# Side chains at a nanobody interface

The target was a bacterial RNA-binding protein.

Target sequence: MRTVSRMDYQPGCLARSLAGHDKGQYYVILSVDGERALLADGRTRTQGHPKRKNIRHIQVVKNCLVREFPVSDEELYARLKSFVECISGVGER

Starting nanobody, numbered sequentially along the chain: QVQLVESGGGSVQAGGSLRLSCAASGKGLSNYLFGWFRQAPGKEREGVAALLASNDFKYYADSVKGRFTVSLDNAKNTVYLQMNSLKPEDTALYYCAAVGRNVANFLSPSNYDYWGQGTQVTVSA

Structure prediction before any mutation:
Amino acid sequence: MRTVSRMDYQPGCLARSLAGHDKGQYYVILSVDGERALLADGRTRTQGHPKRKNIRHIQVVKNCLVREFPVSDEELYARLKSFVECISGVGER
Amino acid sequence: QVQLVESGGGSVQAGGSLRLSCAASGKGLSNYLFGWFRQAPGKEREGVAALLASNDFKYYADSVKGRFTVSLDNAKNTVYLQMNSLKPEDTALYYCAAVGRNVANFLSPSNYDYWGQGTQVTVSA
């Protein structure tokens, strides 16, 4: 068994942008192909119009925010918003 | 090298349930994506459900979401497909498949490297 850095880049994880004009914005990872991730937040970037970013420009904040797909963009956004508001009240996490 | 053996197929009336099993053998199975696919006579093989073993992430075709559940028993290296509320259009030969890399489309047959021989599911009206 090999212990990897926590927060492997996998579908369903919550990620935060580390660079670019969307720095600090949160997304759910829809899929990863090589080093590129498809990202959505259910509002500005829907699952039908996802954002593409290199994984080195995002940080995984929460594993398994969404455990299965498809979900509606409404549900995706609600889960993302609820968690982000929770961690804003807990500090730097 | 991964080997996959499906079982659990059979005949059932519409509205019924079946559970398919896929016994997997090989090394590094915790790093694999497992998929269930089906093919009706004269039709293209289509993705049904997928499960990523490392974090239990699941993906479903729209046509089966809410009716089918994919799961993994790590102790037995067996992937299950629980099929509820079955319809005649679910009739097909069902295949288990696996791939040891990340893919963008979880339900594309071309992304999977290893395949079982299939188990028949027949749903009568």

All structures and binding outcomes here were predicted from modelled interfaces, and none was measured.

## CDR2 and the target's loops

The first design combined L52H, F57S and K58R in the binder's CDR2. Leu52 had rested on the target's Gln10, and Phe57 on Pro11, Gly12, Arg67 and Phe69, while Lys58 paired its backbone with Arg67 and Phe69. This binder was predicted to bind more weakly than the incumbent, the best design so far, here the starting nanobody. No reliable pose emerged. Making two hydrophobic side chains polar may have been costly.

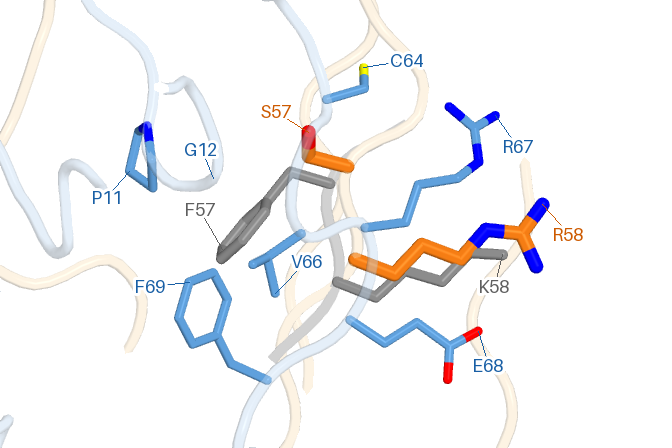
F57S and K58R near target Pro11, Arg67 and Phe69, with old side chains gray, new ones orange and target residues blue. In every panel, a dashed line is a polar contact in that particular model; the text follows the consensus of the predictions, so the two can differ.

Next came S54G with F57N. The binder's Ser54 had hydrogen-bonded to target Gln10, and Phe57 had lain between Pro11 and Phe69. Versus the incumbent, this variant was predicted to be the weaker binder. Its placement was uncertain, but glycine lacks serine's hydroxyl and asparagine offers little nonpolar surface, so either swap could have hurt.

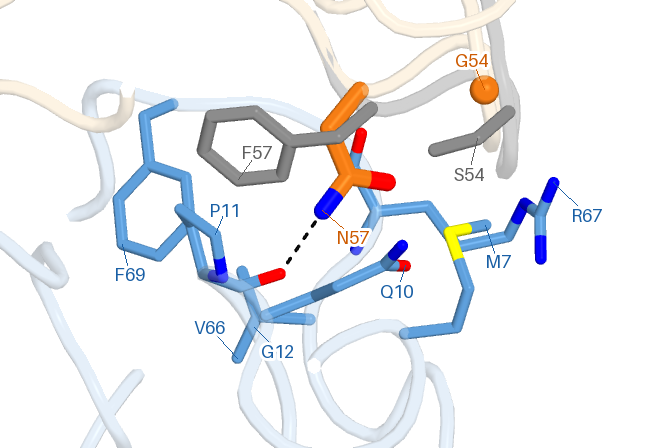
F57N and S54G near target Gln10, Pro11 and Phe69.

N55D was paired with F106L in CDR3. The binder's Asn55 had hydrogen-bonded to target Gln10 and leaned on Cys64, while Phe106 covered Pro11 and Ser31. Predicted binding went down. Without a dependable structure, the added charge could not be separated from the lost ring.

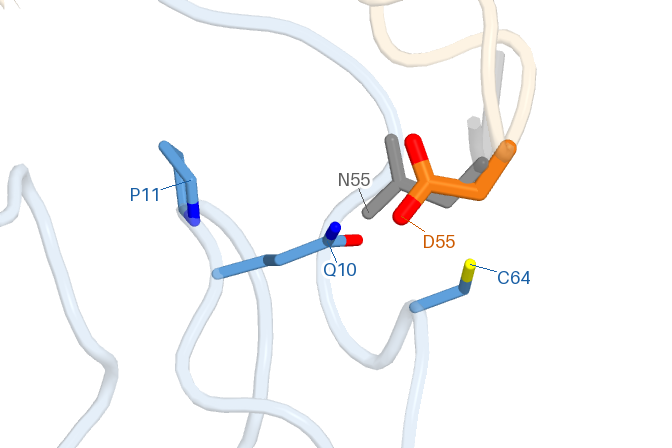
N55D, laid onto the earlier design's pose, beside target Gln10, Pro11 and Cys64.

N55H changed only the asparagine lying against the target's Gln10 and Cys64. In its presence, modelled binding appeared diminished, and the complex was poorly defined. Histidine can also form hydrogen bonds, but its larger ring may not have fitted the space used by the amide.

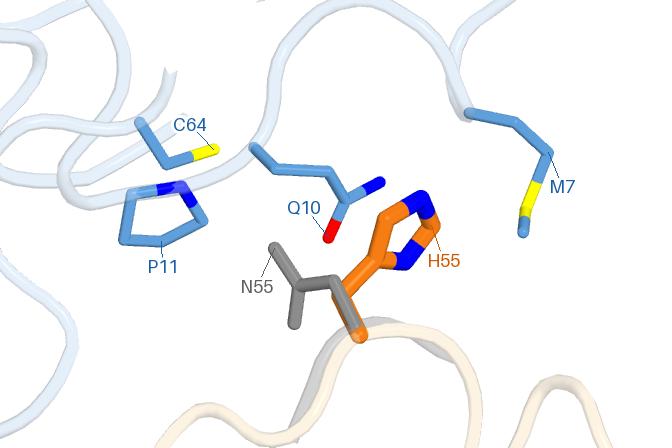
N55H near target Gln10, Pro11 and Cys64.

Another design joined N55K, K58R and V103A. The binder's Asn55 had met Gln10 and Cys64, Lys58 had made its backbone bonds, and Val103 in CDR3 had only grazed the target's Ser31 and Val32. The computed consequence for complex formation was a loss, with no trustworthy pose. Arginine can make the same backbone bonds as lysine, so the long, charged Lys55 was a plausible but unproven cause.

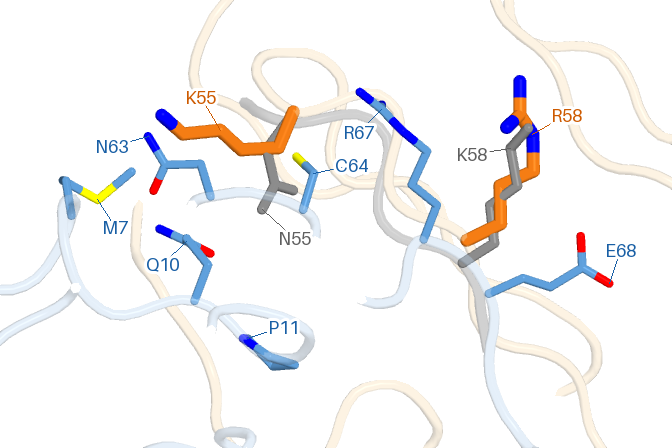
N55K and K58R near target Gln10, Cys64, Arg67 and Glu68.

## The middle of CDR2

F57Y added a hydroxyl to the binder ring that touched the target's Pro11, Gly12, Arg67 and Phe69. With it in place, predicted binding was weaker than for the incumbent. The binder found no convincing placement. Perhaps the site had no room for the hydroxyl, or no partner for it.

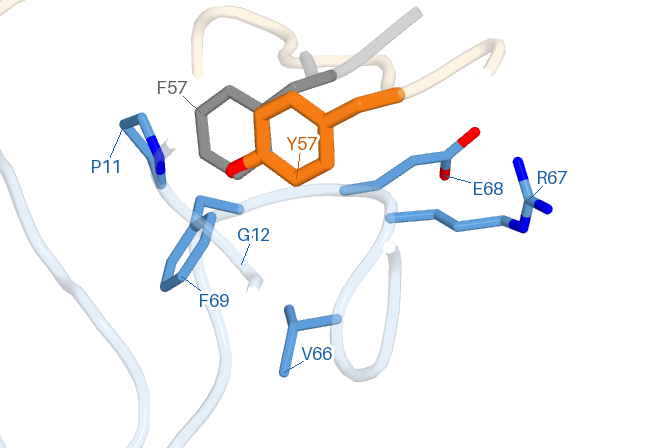
F57Y among target Pro11, Gly12, Arg67 and Phe69.

F57V replaced that same ring, between target Pro11 and Phe69, with a small branched side chain. This binder was predicted to bind more strongly and became the incumbent. Val57 kept Arg67 and Phe69 but gave up Pro11 and Gly12, and the binder's Phe106 left Ser31. Lost contacts do not explain a gain. Possibly a compact hydrophobic residue let the loop settle more comfortably.

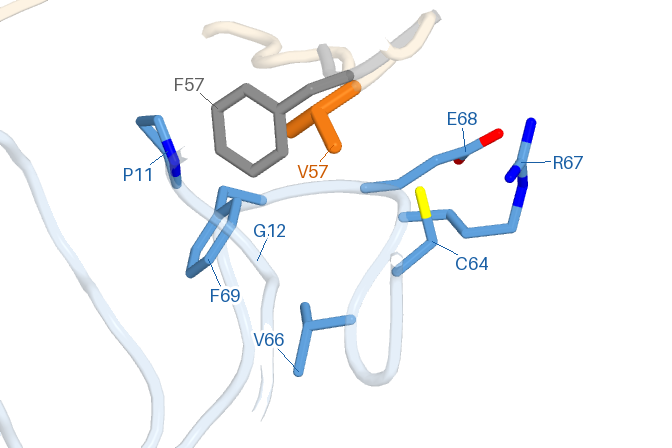
F57V among target Pro11, Gly12, Arg67 and Phe69.

N55D and D56K were then made on the Val57 background. There the binder's Asn55 touched target Gln10 and Cys64 and hydrogen-bonded to the Pro11 backbone, while Asp56 formed a salt bridge with Arg67. This variant was predicted to be much the weaker binder and had no reliable pose. Both polar interactions were at risk, since lysine would repel the arginine that aspartate had attracted.

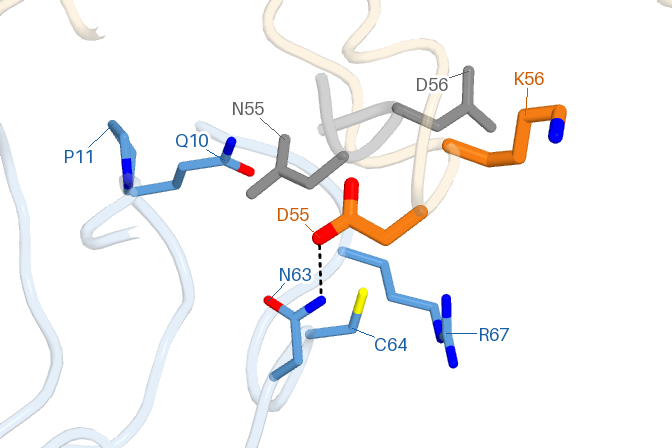
N55D and D56K near target Gln10, Pro11 and Arg67.

N55D alone retained the binder's Asp56 and altered only the residue bonded to the target's Pro11 backbone. Predicted binding fell sharply, again without a settled structure, so this swap sufficed for a large loss. Proline's backbone can only accept a hydrogen bond. Asparagine's amide can donate one, whereas charged aspartate cannot, which probably mattered more than their similar shapes.

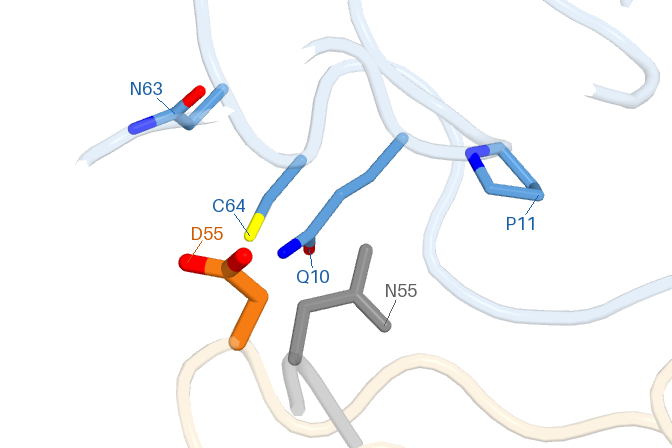
N55D beside target Gln10, Pro11 and Cys64.

## The surfaces around Gln10 and Phe69

L52M, S54M and N102H came together. In the binder, Leu52 had packed against target Gln10 and Pro11, Ser54 had bonded to Gln10, and CDR3's Asn102 had brushed Val32 and Asp33. Modelled binding appeared diminished. Met52 kept only Pro11, and Met54 lay on Met7 and Gln10 without a hydrogen bond. His102 reached Ser31 and bonded to the Val32 backbone, but the losses at Gln10 may have outweighed this.

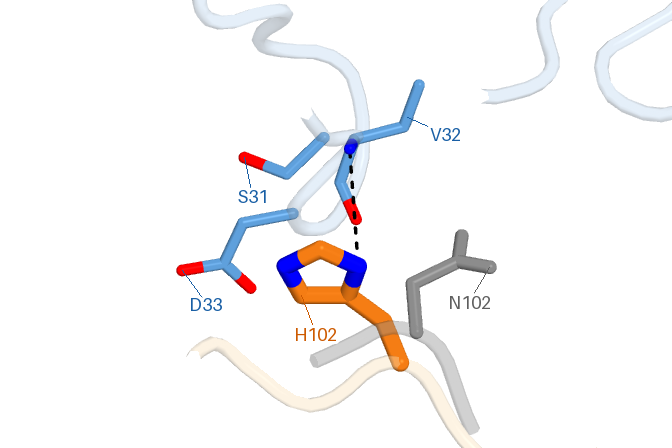
N102H beside target Ser31, Val32 and Asp33.

S54A and Y59E removed the binder's hydroxyl bonded to target Gln10 and its ring resting on Phe69. The computed consequence was a large loss, and no pose was dependable. Alanine could not replace the hydrogen bond, and a carboxylate would be a poor neighbour for a phenyl ring, though neither swap was tested alone.

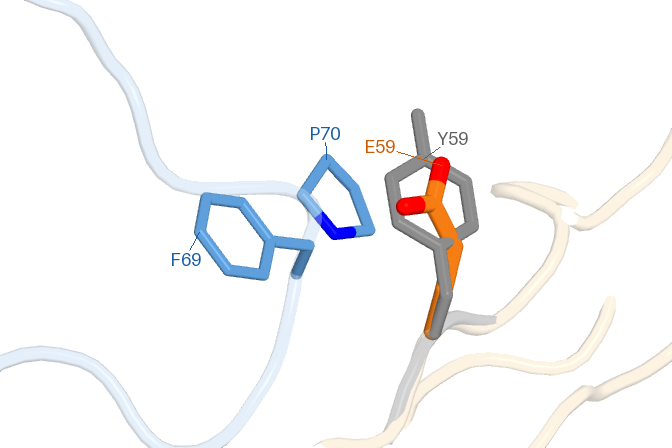
Y59E, laid onto the earlier design's pose, near target Phe69 and Pro70.

The next design carried L52W, D56G and V57F. The binder's Leu52 had touched target Gln10 and Pro11, Asp56 had paired with Arg67, and Val57 had packed against Arg67 and Phe69. Predicted binding was weaker than for the incumbent, and the placement was uncertain. Restoring Phe57 undid an earlier gain and glycine could form no salt bridge, so the result said little about tryptophan.

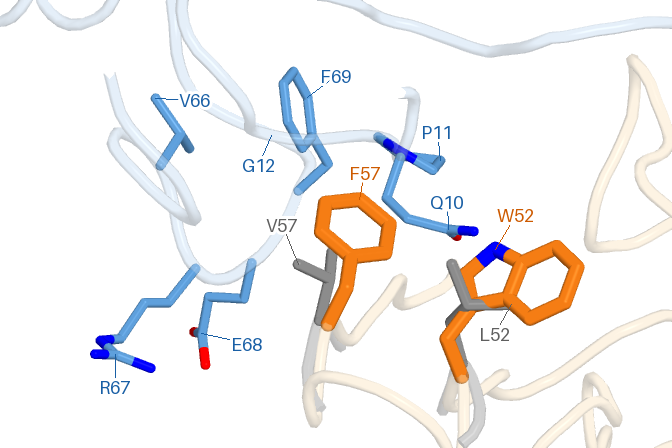
V57F and L52W near target Gln10, Pro11, Arg67 and Phe69.

V57T exchanged a methyl for a hydroxyl in the binder side chain facing target Arg67 and Phe69. This binder was predicted to bind far more weakly, with no credible pose. Threonine and valine are nearly the same shape, so the site probably required nonpolar character. That reading also fitted the designs with serine, asparagine and tyrosine there.

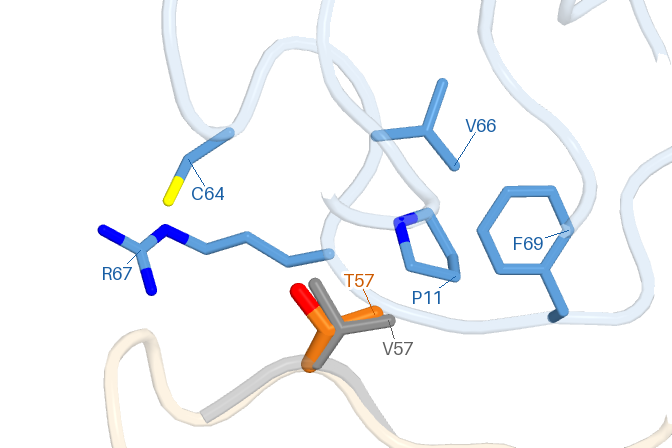
V57T near target Pro11, Arg67 and Phe69.

## CDR3 and the neighbourhood of Pro11

L52I, N102Q and A104H changed both loops. The binder's Leu52 had lain on target Gln10 and Pro11, while Asn102 only skimmed Val32 and Asp33, and Ala104 skimmed Ser31. This variant was predicted to be by far the stronger binder and became the incumbent.

Ile52 kept Pro11. Gln102 hydrogen-bonded to the Tyr9 backbone and packed against Val32. His104 bonded to Ser31 and also lay against Val32, Asp33 and Leu38, while Phe106 regained Ser31. The longer CDR3 side chains probably filled a loosely covered stretch of the target's strands, although no swap could be credited individually.

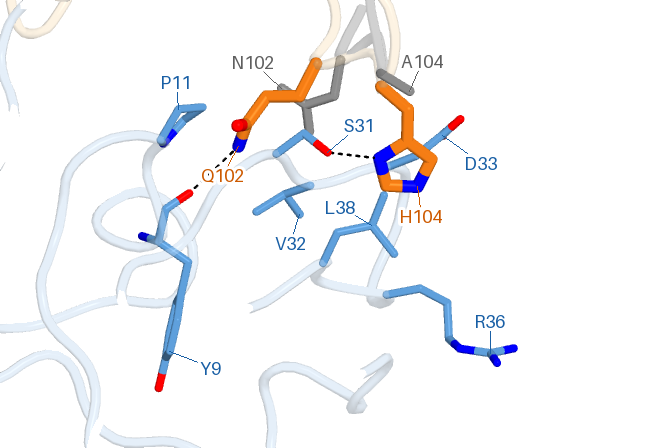
A104H and N102Q near target Tyr9, Ser31, Val32, Asp33 and Leu38.

I52F and S54Y put rings where the new incumbent's Ile52 touched target Pro11 and its Ser54 bonded to Gln10. Predicted binding went down. Phe52 merely grazed Gln10, and Tyr54 rested on Met7 and Gln10 without the hydrogen bond. Elsewhere the binder's Asn55 gained Cys64 and Tyr60 lost Glu68. As with methionine at 54, extra bulk seemed a poor exchange for a short polar link.

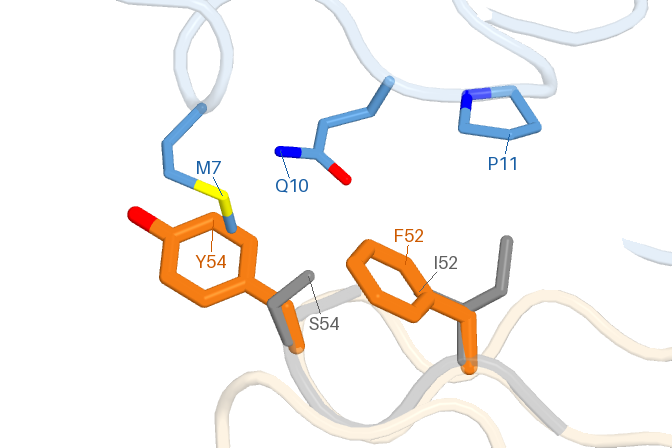
S54Y and I52F near target Met7, Gln10 and Pro11.

I52W was combined with Y59R. The binder's Ile52 had packed on target Pro11, while Tyr59 lay on Phe69 and hydrogen-bonded to the Leu30 backbone. Modelled binding appeared enhanced, and this design became the incumbent.

Trp52 covered Gln10 and Pro11 and hydrogen-bonded to Gln10, while Arg59 kept Phe69 but not Leu30. The binder's Asn55 gained Cys64, Val57 gained Pro11, and Phe106 lost Ser31. Tryptophan's ring NH, absent from phenylalanine, may have helped, and arginine can lie flat against an aromatic ring. Their separate effects remained unknown.

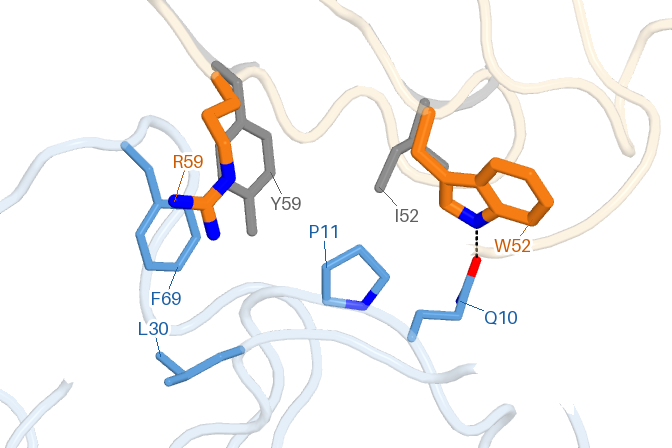
Y59R and I52W near target Gln10, Pro11, Leu30 and Phe69.

F106Q replaced the CDR3 ring resting on the target's Pro11. The computed consequence was a loss. Gln106 made only glancing contact with Pro11, Leu30 and Ser31, and the hydrogen bond to Gln10 from the binder's Trp52 disappeared as one from Asn55 appeared. A flexible amide probably covered proline less well than an aromatic face did.

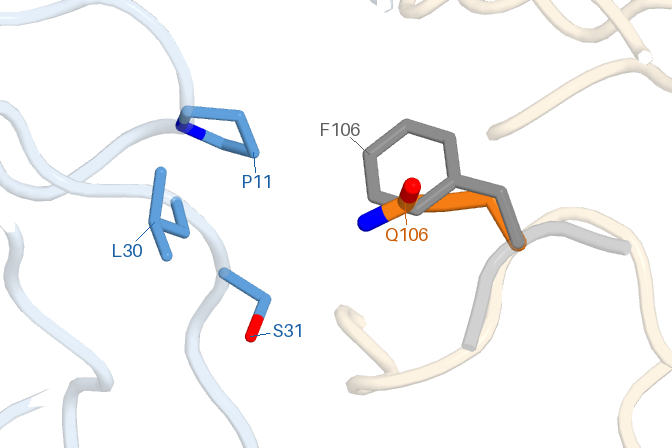
F106Q near target Pro11, Leu30 and Ser31.

## What the target wanted

The best design carried L52W, F57V, Y59R, N102Q and A104H. It was predicted to bind far more strongly than the starting nanobody, through a confidently modelled interface.

Final sequence: QVQLVESGGGSVQAGGSLRLSCAASGKGLSNYLFGWFRQAPGKEREGVAALWASNDVKRYADSVKGRFTVSLDNAKNTVYLQMNSLKPEDTALYYCAAVGRQVHNFLSPSNYDYWGQGTQVTVSA

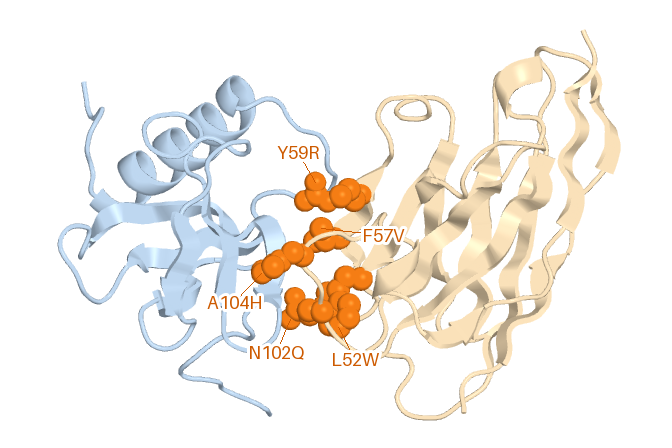
The whole final complex, with the target pale blue, the binder pale orange and side chains differing from the start as orange spheres.

Around the target's Gln10 and Pro11, the predictions favored hydrogen bonding from the binder's Ser54 and Asn55, with aromatic cover from Trp52 and Phe106. Beside target Arg67 and Phe69 they favored the compact, nonpolar Val57. Binder residues 58 and 60 supplied backbone bonds there, and Arg59 lay on Phe69. Toward target Tyr9 and the strand around Ser31 and Val32, they favored longer polar side chains, Gln102 and His104. Support for the choices at 52, 54, 59, 102 and 104 came only from combined swaps.

The predictions argued against aspartate or histidine at binder position 55, a hydroxyl or large ring at 57, and glutamine at 106. Less directly, they disfavored replacing Ser54, removing the acid at 56 or adding one at 59.